Antibody variants against ribosomal protein S18-alanine N-acetyltransferase

The target was ribosomal protein S18-alanine N-acetyltransferase from Actinomycetes.

Target sequence: MIVDYTTLEREPLVTTLTSLEHDLFGRGAWTQTMIHQELNAPARTYLIDIDPSQPAQPGTLPVRGYAGYWYDGDDAELMTIGVARPHQHHGIATQLLTALTDRARAQGARRILLEVRVDNTPALALYQRHGFTTLGRRKHYYQPDNVDAYTMALDLKPHIAGFTLPDTSGTPDTSGTPGTTTTAAPAESTTHTQRNQA

Starting antibody Fv, numbered sequentially along each chain: VH: EVQLVQSGAEVKKPGESLKISCKGSGYTNTRVYFGWVRQMPGKGLEWMGIIKLYYGDARYSPSFQGQVTISADKSITTAYLQWSSLKASDTAMYYCARTDPDNPGILIYWGQGTLVTVSS VL: DIVMTQTPLSSPVTLGQPASISCRSSQSIVATNGDTLLSWLQQRPGQPPRLLIYKVSNRASGVPDRFSGSGAGTDFTLKISRVEAEDVGVYYCMQGLGLRFTFGGGTKVEIK

Folding the sequences together gives this model.
């Protein structure tokens, strides 16, 4: 069951997300302090998938997955998406991404932007299936692994005859190439390194 | 403290190209927008366009679409405004301004301005 | 685009007396989070614009408390409770909904 983070008890949520971040992202994980800062920051939308078959325990929440974005007044920037290892491969990342997309569209965002490791084939397949296209490639974006990122976007407003803004000129797309041919697998995003300011 | 320092005044002839700059300092977050604003002599402020430094994508006011190019170099926290062929009517003061990540929709910080004079 | 209409065009004021500047937007400038994205800028003679007020009523850092902003709906007001010599200049309202900025035409405040 997907719920808004504001409906959940904060301390059990932070404790649970800290553990999940460490398990999913290792050395690249957000610290507990960073998670507190993110959940207290303005212009955020975080959606949490709670396992309805598990009762809440003191100090933790039965989280299957989580995802969130920062809305800067124009773009929704995907900050993180993660699915707990026991719950991967069950469509939870797809449900979270669909729910986030619906929230961003309702909020008036023009597009969703994200970074993803170039070697994260399952996440790339998930994003491509949702209509994300590659804007560019950022060398050595993910540290300490020193892995490049693709920058991807999903347009949220359909084009209708009328006014159009110019395309992004700083990160040109590959001309004439449809998306990649990668296959689906567990959907993990590693975009959260951009909020790595203590 | 955030500071925006613009390149110096320019005197040009019609038909010449020009690229002016706005360098930001005093911050480490590149998830900000730089805007360019024109002020013609004795006139008010006109928004020309905006660029997201982190992604380098620009958007333009309809009045300036196709008239100028806005670009950025994230590695030196600098935004640019460029003309391929100046007109006398481009004579104006040009300001850059910057948003804050936590206050979108507000041009918080302003550069000192760059006077561009285009005359025969 | 959203049109911002300022009145008056000129506001000559006796030193120490109040000044009031009006700004009207052609449509709502309320973001989906409920923030009203109305700002006021000051441009002193020969200087760049400076942010005075943001989100209708919040004073920017370093702005004296004699400046105040208010508004409801599409109607907004900047007030200077006691005009000082350093307040001479042109004042602009600005909206930033959707990161598409538009400005009012400006109001010149001067000492008479």
């Amino acid at each position: 069951m997907i719920v808004d983070y504001t409906t959940l008890e904060r301390e059990p949520l932070v404790t649970t997300l800290t553990s999940l971040e460490h398990d999913l992202f290792g050395r690249g994980a957000w610290t507990q302090t960073m998670i507190h800062q993110e959940l207290n920051a303005p212009a955020r939308t975080y959606l949490i998938d709670i396992d309805p078959s598990q009762p809440a325990q003191p100090g933790t929440l039965p989280v299957r997955g989580y995802a969130g974005y920062w809305y800067d007044g124009d773009d929704a920037e995907l900050m993180t998406i993660g699915v707990a290892r026991p719950h991967q491969h069950h469509g939870i990342a797809t449900q979270l991404l669909t729910a986030l997309t619906d929230r961003a569209r309702a909020q008036g965002a023009r597009r969703i932007l994200l970074e993803v490791r170039v070697d994260n084939t399952p996440a790339l397949a998930l994003y491509q299936r949702h209509g994300f296209t590659t804007l560019g490639r950022r060398k050595h974006y993910y540290q300490p692994d020193n892995v490049d990122a693709y920058t991807m976007a999903l347009d949220l407003k359909p084009h209708i005859a009328g006014f159009t803004l110019p395309d992004t000129s700083g990160t040109p797309d590959t001309s004439g190439t449809p998306g990649t041919t990668t296959t689906a697998a567990p959907a993990e995003s590693t975009t959260h390194t951009q909020r790595n300011q203590a | 403290e955030v500071q925006l320092v613009q390149s110096g005044a320019e005197v040009k002839k019609p038909g010449e190209s020009l690229k002016i700059s706005c360098k930001g300092s005093g911050y480490t977050n590149t998830r900000v927008y730089f805007g360019w604003v024109r002020q013609m002599p004795g006139k008010g402020l006109e928004w020309m366009g905006i660029i997201k430094l982190y992604y380098g994508d620009a958007r333009y006011s309809p009045s300036f679409q196709g008239q100028v190019t806005i670009s950025a170099d994230k590695s030196i926290t600098t935004a640019y405004l460029q003309w391929s062929s100046l007109k006398a009517s481009d004579t104006a003061m040009y300001y850059c301004a910057r948003t804050d990540p936590d206050n979108p929709g507000i041009l918080i910080y302003w550069g000192q301005g760059t006077l561009v004079t285009v005359s025969s | 685009d959203i049109v911002m209409t300022q009145t008056p065009l000129s506001s000559p004021v006796t030193l120490g007396q109040p000044a009031s500047i009006s700004c009207r937007s052609s449509q709502s400038i309320v973001a989906t989070n409920g923030d009203t994205l109305l700002s006021w800028l000051q441009q002193r003679p020969g200087q760049p614009p400076r942010l005075l007020i943001y989100k209708v009523s919040n004073r920017a850092s370093g702005v004296p408390d004699r400046f105040s902003g208010s508004g409801a709906g599409t109607d907004f007001t900047l007030k200077i409770s006691r005009v000082e010599a350093e307040d001479v200049g042109v004042y602009y309202c600005m909206q930033g909904l959707g990161l598409r900025f538009t400005f009012g035409g400006g109001t010149k405040v001067e000492i008479k």

Binding was never measured, and every structure and outcome here is a computed prediction.

The first mutant had phenylalanine in place of heavy Pro101, a CDR-H3 residue that rested against target Trp70. It was predicted to improve binding and was kept. In a shifted pose, the phenylalanine packed against target Arg44 as well as Trp70, and its backbone hydrogen-bonded to Trp70. The broad aromatic face probably covered these side chains better than proline could.

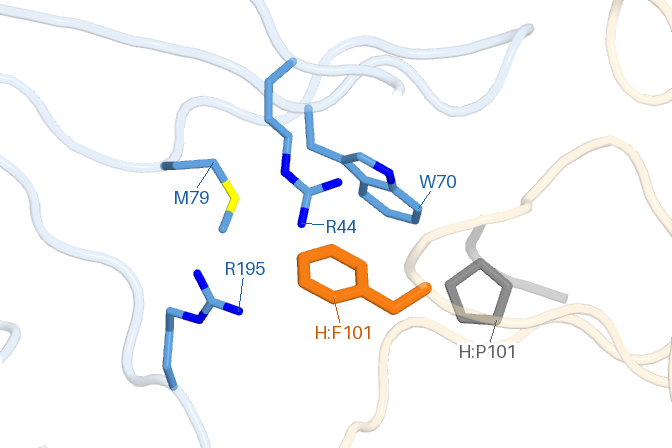
Phenylalanine (orange) in place of heavy Pro101 (gray), with target Arg44, Trp70, Met79 and Arg195 in blue. Only one of the repeated predictions is pictured each time, with dashes for its possible hydrogen bonds; only those that persist from model to model count as bonds in the text.

Next came glutamine in place of heavy Gly105, which had no persistent contact with the target. Predicted affinity was higher, and this mutation was also carried forward. The pose adjusted and the glutamine lay against target Asp72 and Gly73, apparently filling unused space beside a polar loop.

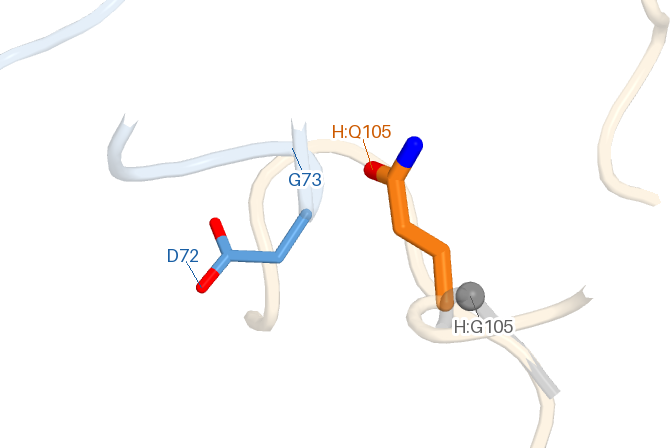
Glutamine in place of heavy Gly105, beside target Asp72 and Gly73.

In CDR-L3, aspartate was tried in place of light Gly98, which only grazed target Gly73 and Asp74. The mutation was predicted to be neutral and was left out. Aspartate merely brushed target Tyr71 and Gly73, probably too lightly to matter.

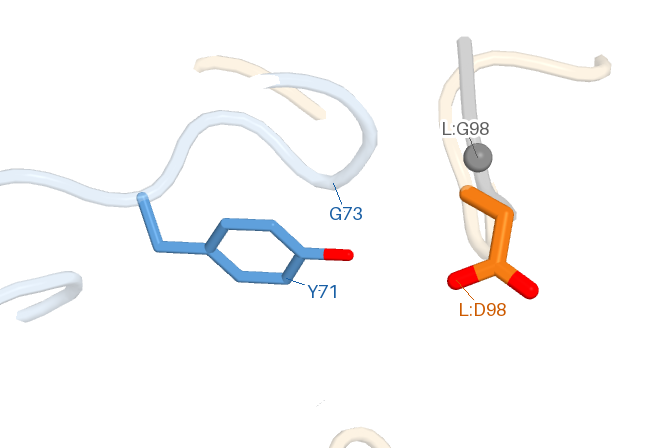
Aspartate in place of light Gly98, near target Tyr71 and Gly73.

Heavy Asp102 in CDR-H3 touched target Pro42 and formed a salt bridge with Arg44. With tryptophan in its place, the mutant came out far behind the best design so far in the prediction. The indole met target Ala41 and Pro42, but the salt bridge was gone, the pose moved and heavy Phe101 lost its hold on target Trp70. Both lost charge and added bulk probably contributed.

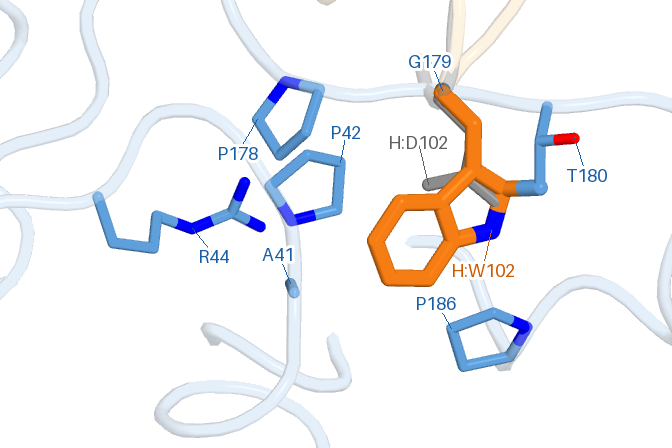
Tryptophan in place of heavy Asp102 near target Ala41, Pro42 and Arg44, with the earlier binder superimposed on the new pose.

Further along that loop, glutamate went in place of heavy Pro104, which nestled against target Ala43, Trp70 and Asp72. This was predicted to impair binding severely. No reliable pose emerged, so the new contacts were unknown. Repulsion from target Asp72 and loss of proline's rigidity were both plausible causes.

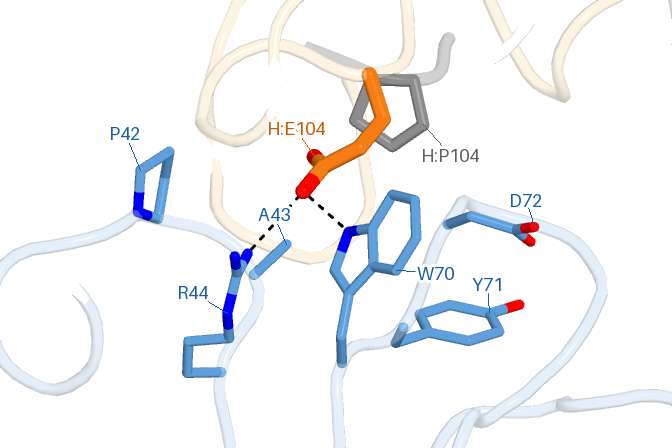
Glutamate in place of heavy Pro104, with target Ala43, Trp70 and Asp72.

In CDR-H2, heavy Asp57 made a salt bridge with target Arg111 while sitting near the like charge of target Asp75. Glutamine in its place lowered predicted affinity. The pose shifted and the amide hydrogen-bonded to Arg111, suggesting that the full charge pair was worth more than relief from the nearby repulsion.

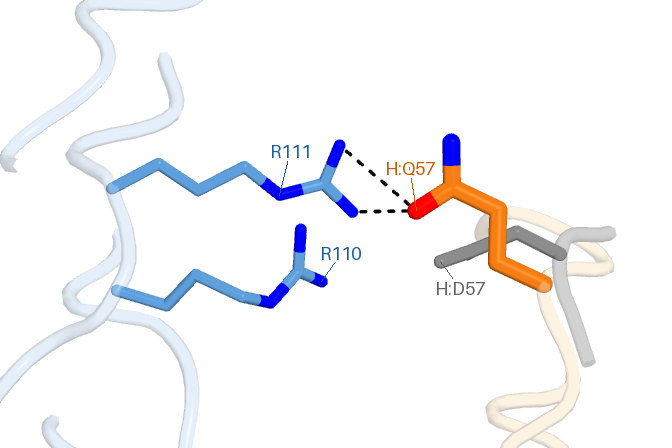
Glutamine in place of heavy Asp57, beside target Arg110 and Arg111.

Another mutant carried isoleucine in place of heavy Phe101, the ring lying against target Arg44 and Trp70. It was predicted to be strongly deleterious, and the antibody could not be placed with confidence. Hydrophobicity alone seemed insufficient here, and a beta-branched side chain may have fitted poorly where proline was tolerated and phenylalanine preferred.

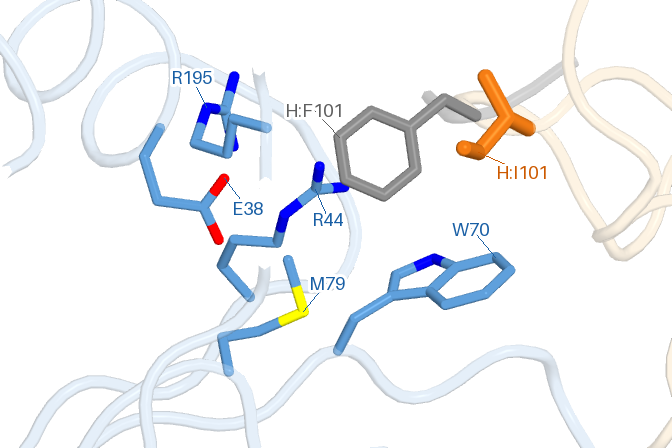
Isoleucine in place of heavy Phe101, with target Arg44, Trp70, Met79 and Arg195.

Lysine was then put in place of heavy Thr28, a CDR-H1 residue without a stable partner on the target. Predicted affinity was essentially unchanged, and threonine stayed. Although the pose moved, lysine found no lasting contact either.

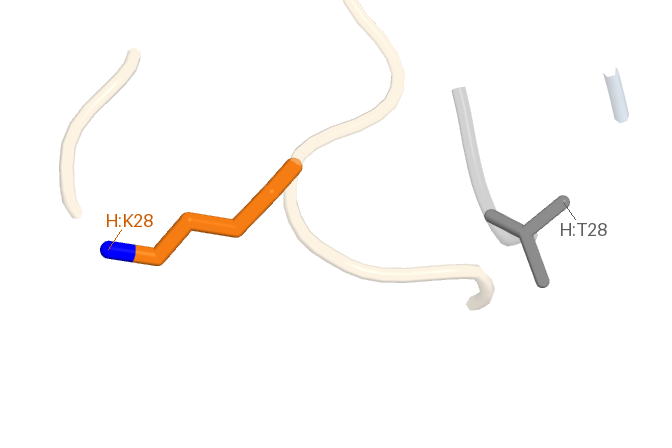
Lysine in place of heavy Thr28, with the earlier binder superimposed on the new pose and no target residue near enough to draw.

Heavy Tyr55 in CDR-H2 leaned on target Leu113 and Thr151 and hydrogen-bonded to Glu115. Phenylalanine in its place came out level in the prediction and was not adopted. The ring kept its packing and reached target Leu135 in a shifted pose, perhaps offsetting the lost hydrogen bond.

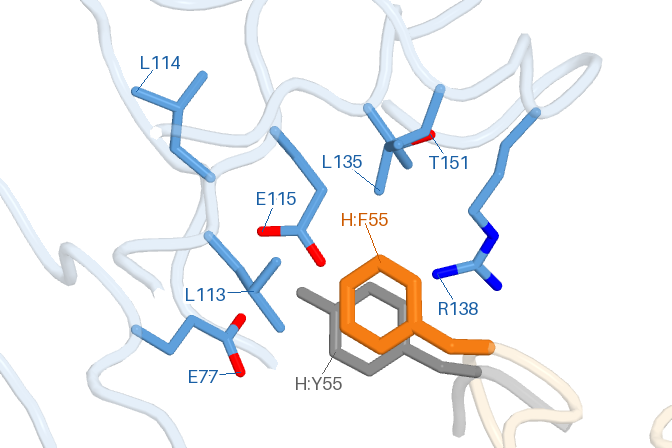
Phenylalanine in place of heavy Tyr55, among target Leu113, Glu115, Leu135 and Thr151.

Next door, lysine went in place of heavy Tyr54, which hydrogen-bonded to target Glu115 and packed against it and Arg138. The mutant came out ahead in the prediction and became the best design so far. Lysine formed salt bridges with target Glu77 and Glu115, and its backbone hydrogen-bonded to Arg138. As the pose shifted, heavy Lys52 also traded target Asp74 for Glu77. A positive charge probably suited this acidic patch of sheet better than a neutral ring.

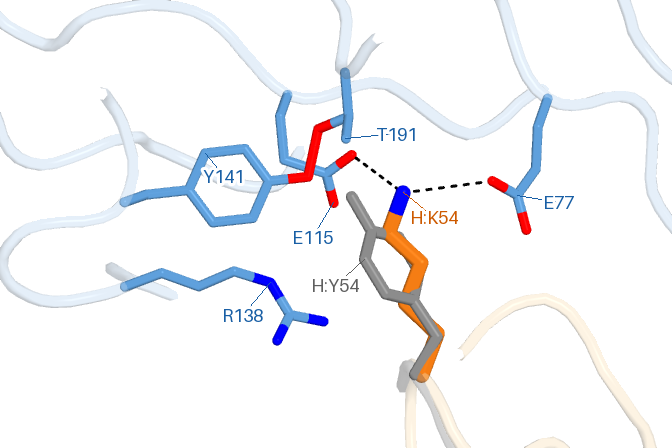
Lysine in place of heavy Tyr54, with target Glu77, Glu115 and Arg138.

In CDR-H1, heavy Arg31 lay across target Trp70, Glu77 and Met79, forming a salt bridge with the glutamate. Leucine in its place was expected to hurt binding badly. It still touched Trp70 and Glu77 but lost Met79 and the salt bridge, so arginine's reach and charge both appeared to count.

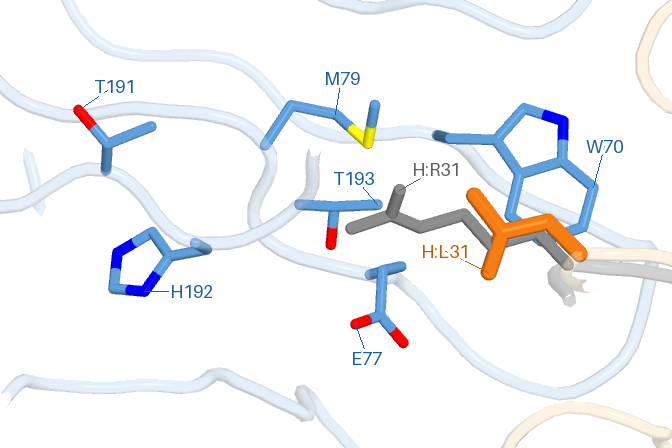
Leucine in place of heavy Arg31, beside target Trp70, Glu77 and Met79.

Alanine was tried in place of heavy Asp102, which at this stage touched target Pro42 and paired with Arg44 and Arg195. Predicted affinity was lower. Alanine scarcely reached Pro42 and made no salt bridges. Since both a small and a large replacement fell behind, the carboxylate itself probably mattered.

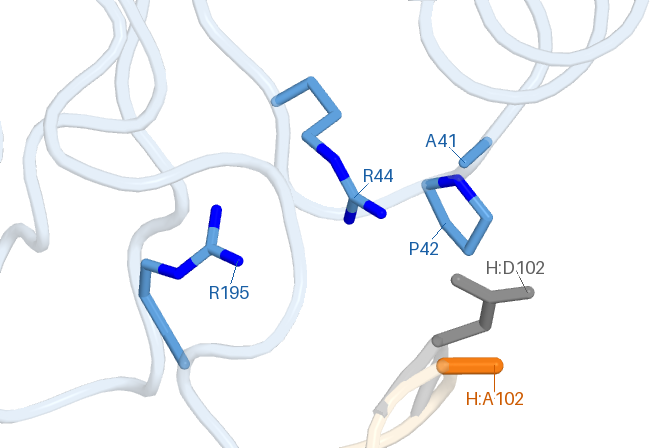
Alanine in place of heavy Asp102, near target Pro42, Arg44 and Arg195.

Heavy Lys52 in CDR-H2 formed salt bridges with target Asp72, Asp75 and Glu77. With tryptophan in its place, predicted affinity was far lower. The indole packed against target Trp70, Asp75 and Leu113, which apparently could not make up for depriving the clustered acids of a countercharge.

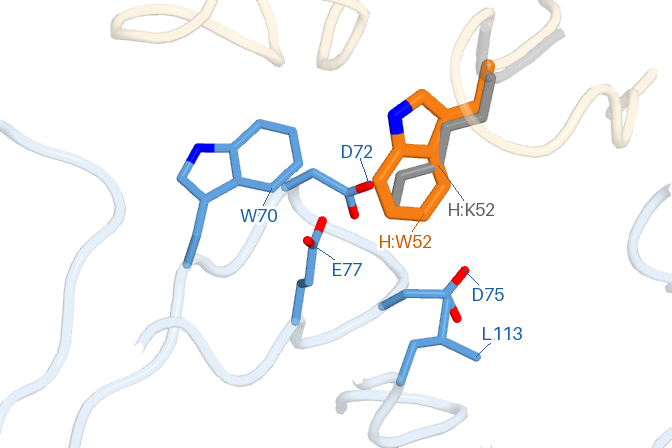
Tryptophan in place of heavy Lys52, among target Trp70, Asp72, Asp75, Glu77 and Leu113.

Histidine was introduced in place of heavy Tyr33, a CDR-H1 residue that packed against target Asp72 and hydrogen-bonded to it. The mutation was predicted to be beneficial and was retained. Histidine made the same contacts, so these did not explain the gain. The smaller ring may have acted through the accompanying pose shift, in which heavy Lys52 left target Glu77 for Asp74 and heavy Lys54 settled against Glu77.

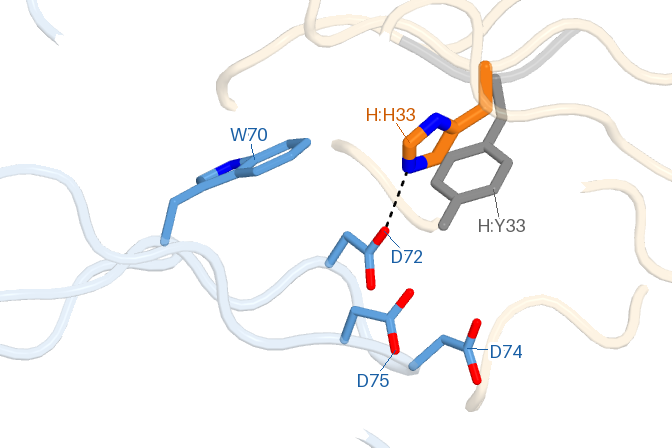
Histidine in place of heavy Tyr33, with target Trp70, Asp72, Asp74 and Asp75.

That mutant was the best overall. It combined heavy His33, Lys54, Phe101 and Gln105 with an unchanged light chain, had a confidently modelled interface, and came out far ahead of the starting design in the prediction.

Final sequence: VH: EVQLVQSGAEVKKPGESLKISCKGSGYTNTRVHFGWVRQMPGKGLEWMGIIKLKYGDARYSPSFQGQVTISADKSITTAYLQWSSLKASDTAMYYCARTDFDNPQILIYWGQGTLVTVSS VL: DIVMTQTPLSSPVTLGQPASISCRSSQSIVATNGDTLLSWLQQRPGQPPRLLIYKVSNRASGVPDRFSGSGAGTDFTLKISRVEAEDVGVYYCMQGLGLRFTFGGGTKVEIK

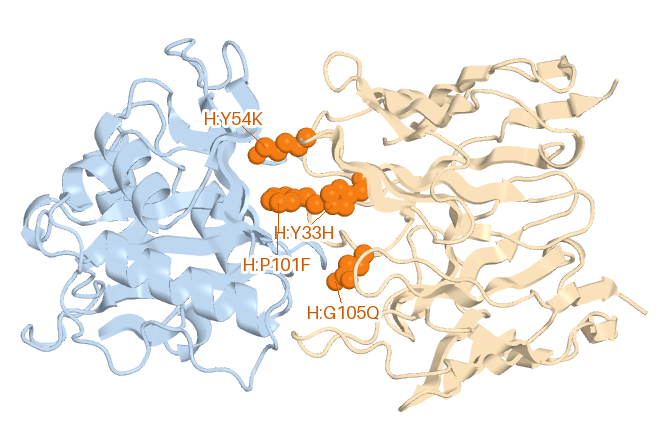
The final complex, with the target pale blue, the binder pale orange and the side chains that differ from the start as orange spheres.

The predictions favored a heavy chain that met the target's acidic surface with positive charge: Lys52 for target Asp72, Asp74 and Asp75, lysine at heavy 54 for target Glu77 and Glu115, and arginine at heavy 31 for Glu77. They preferred aspartate at heavy 57 and 102, opposite target Arg111 and Arg44 respectively. Around target Trp70 and Asp72, they favored phenylalanine at heavy 101, proline at 104, glutamine at 105 and histidine at 33. Either tyrosine or phenylalanine served at heavy 55, while heavy 28 and light 98 were indifferent to the mutations tried. The changes to avoid were uncharged replacements for the salt-bridging residues, even ones offering new packing, along with isoleucine at heavy 101 and glutamate at heavy 104.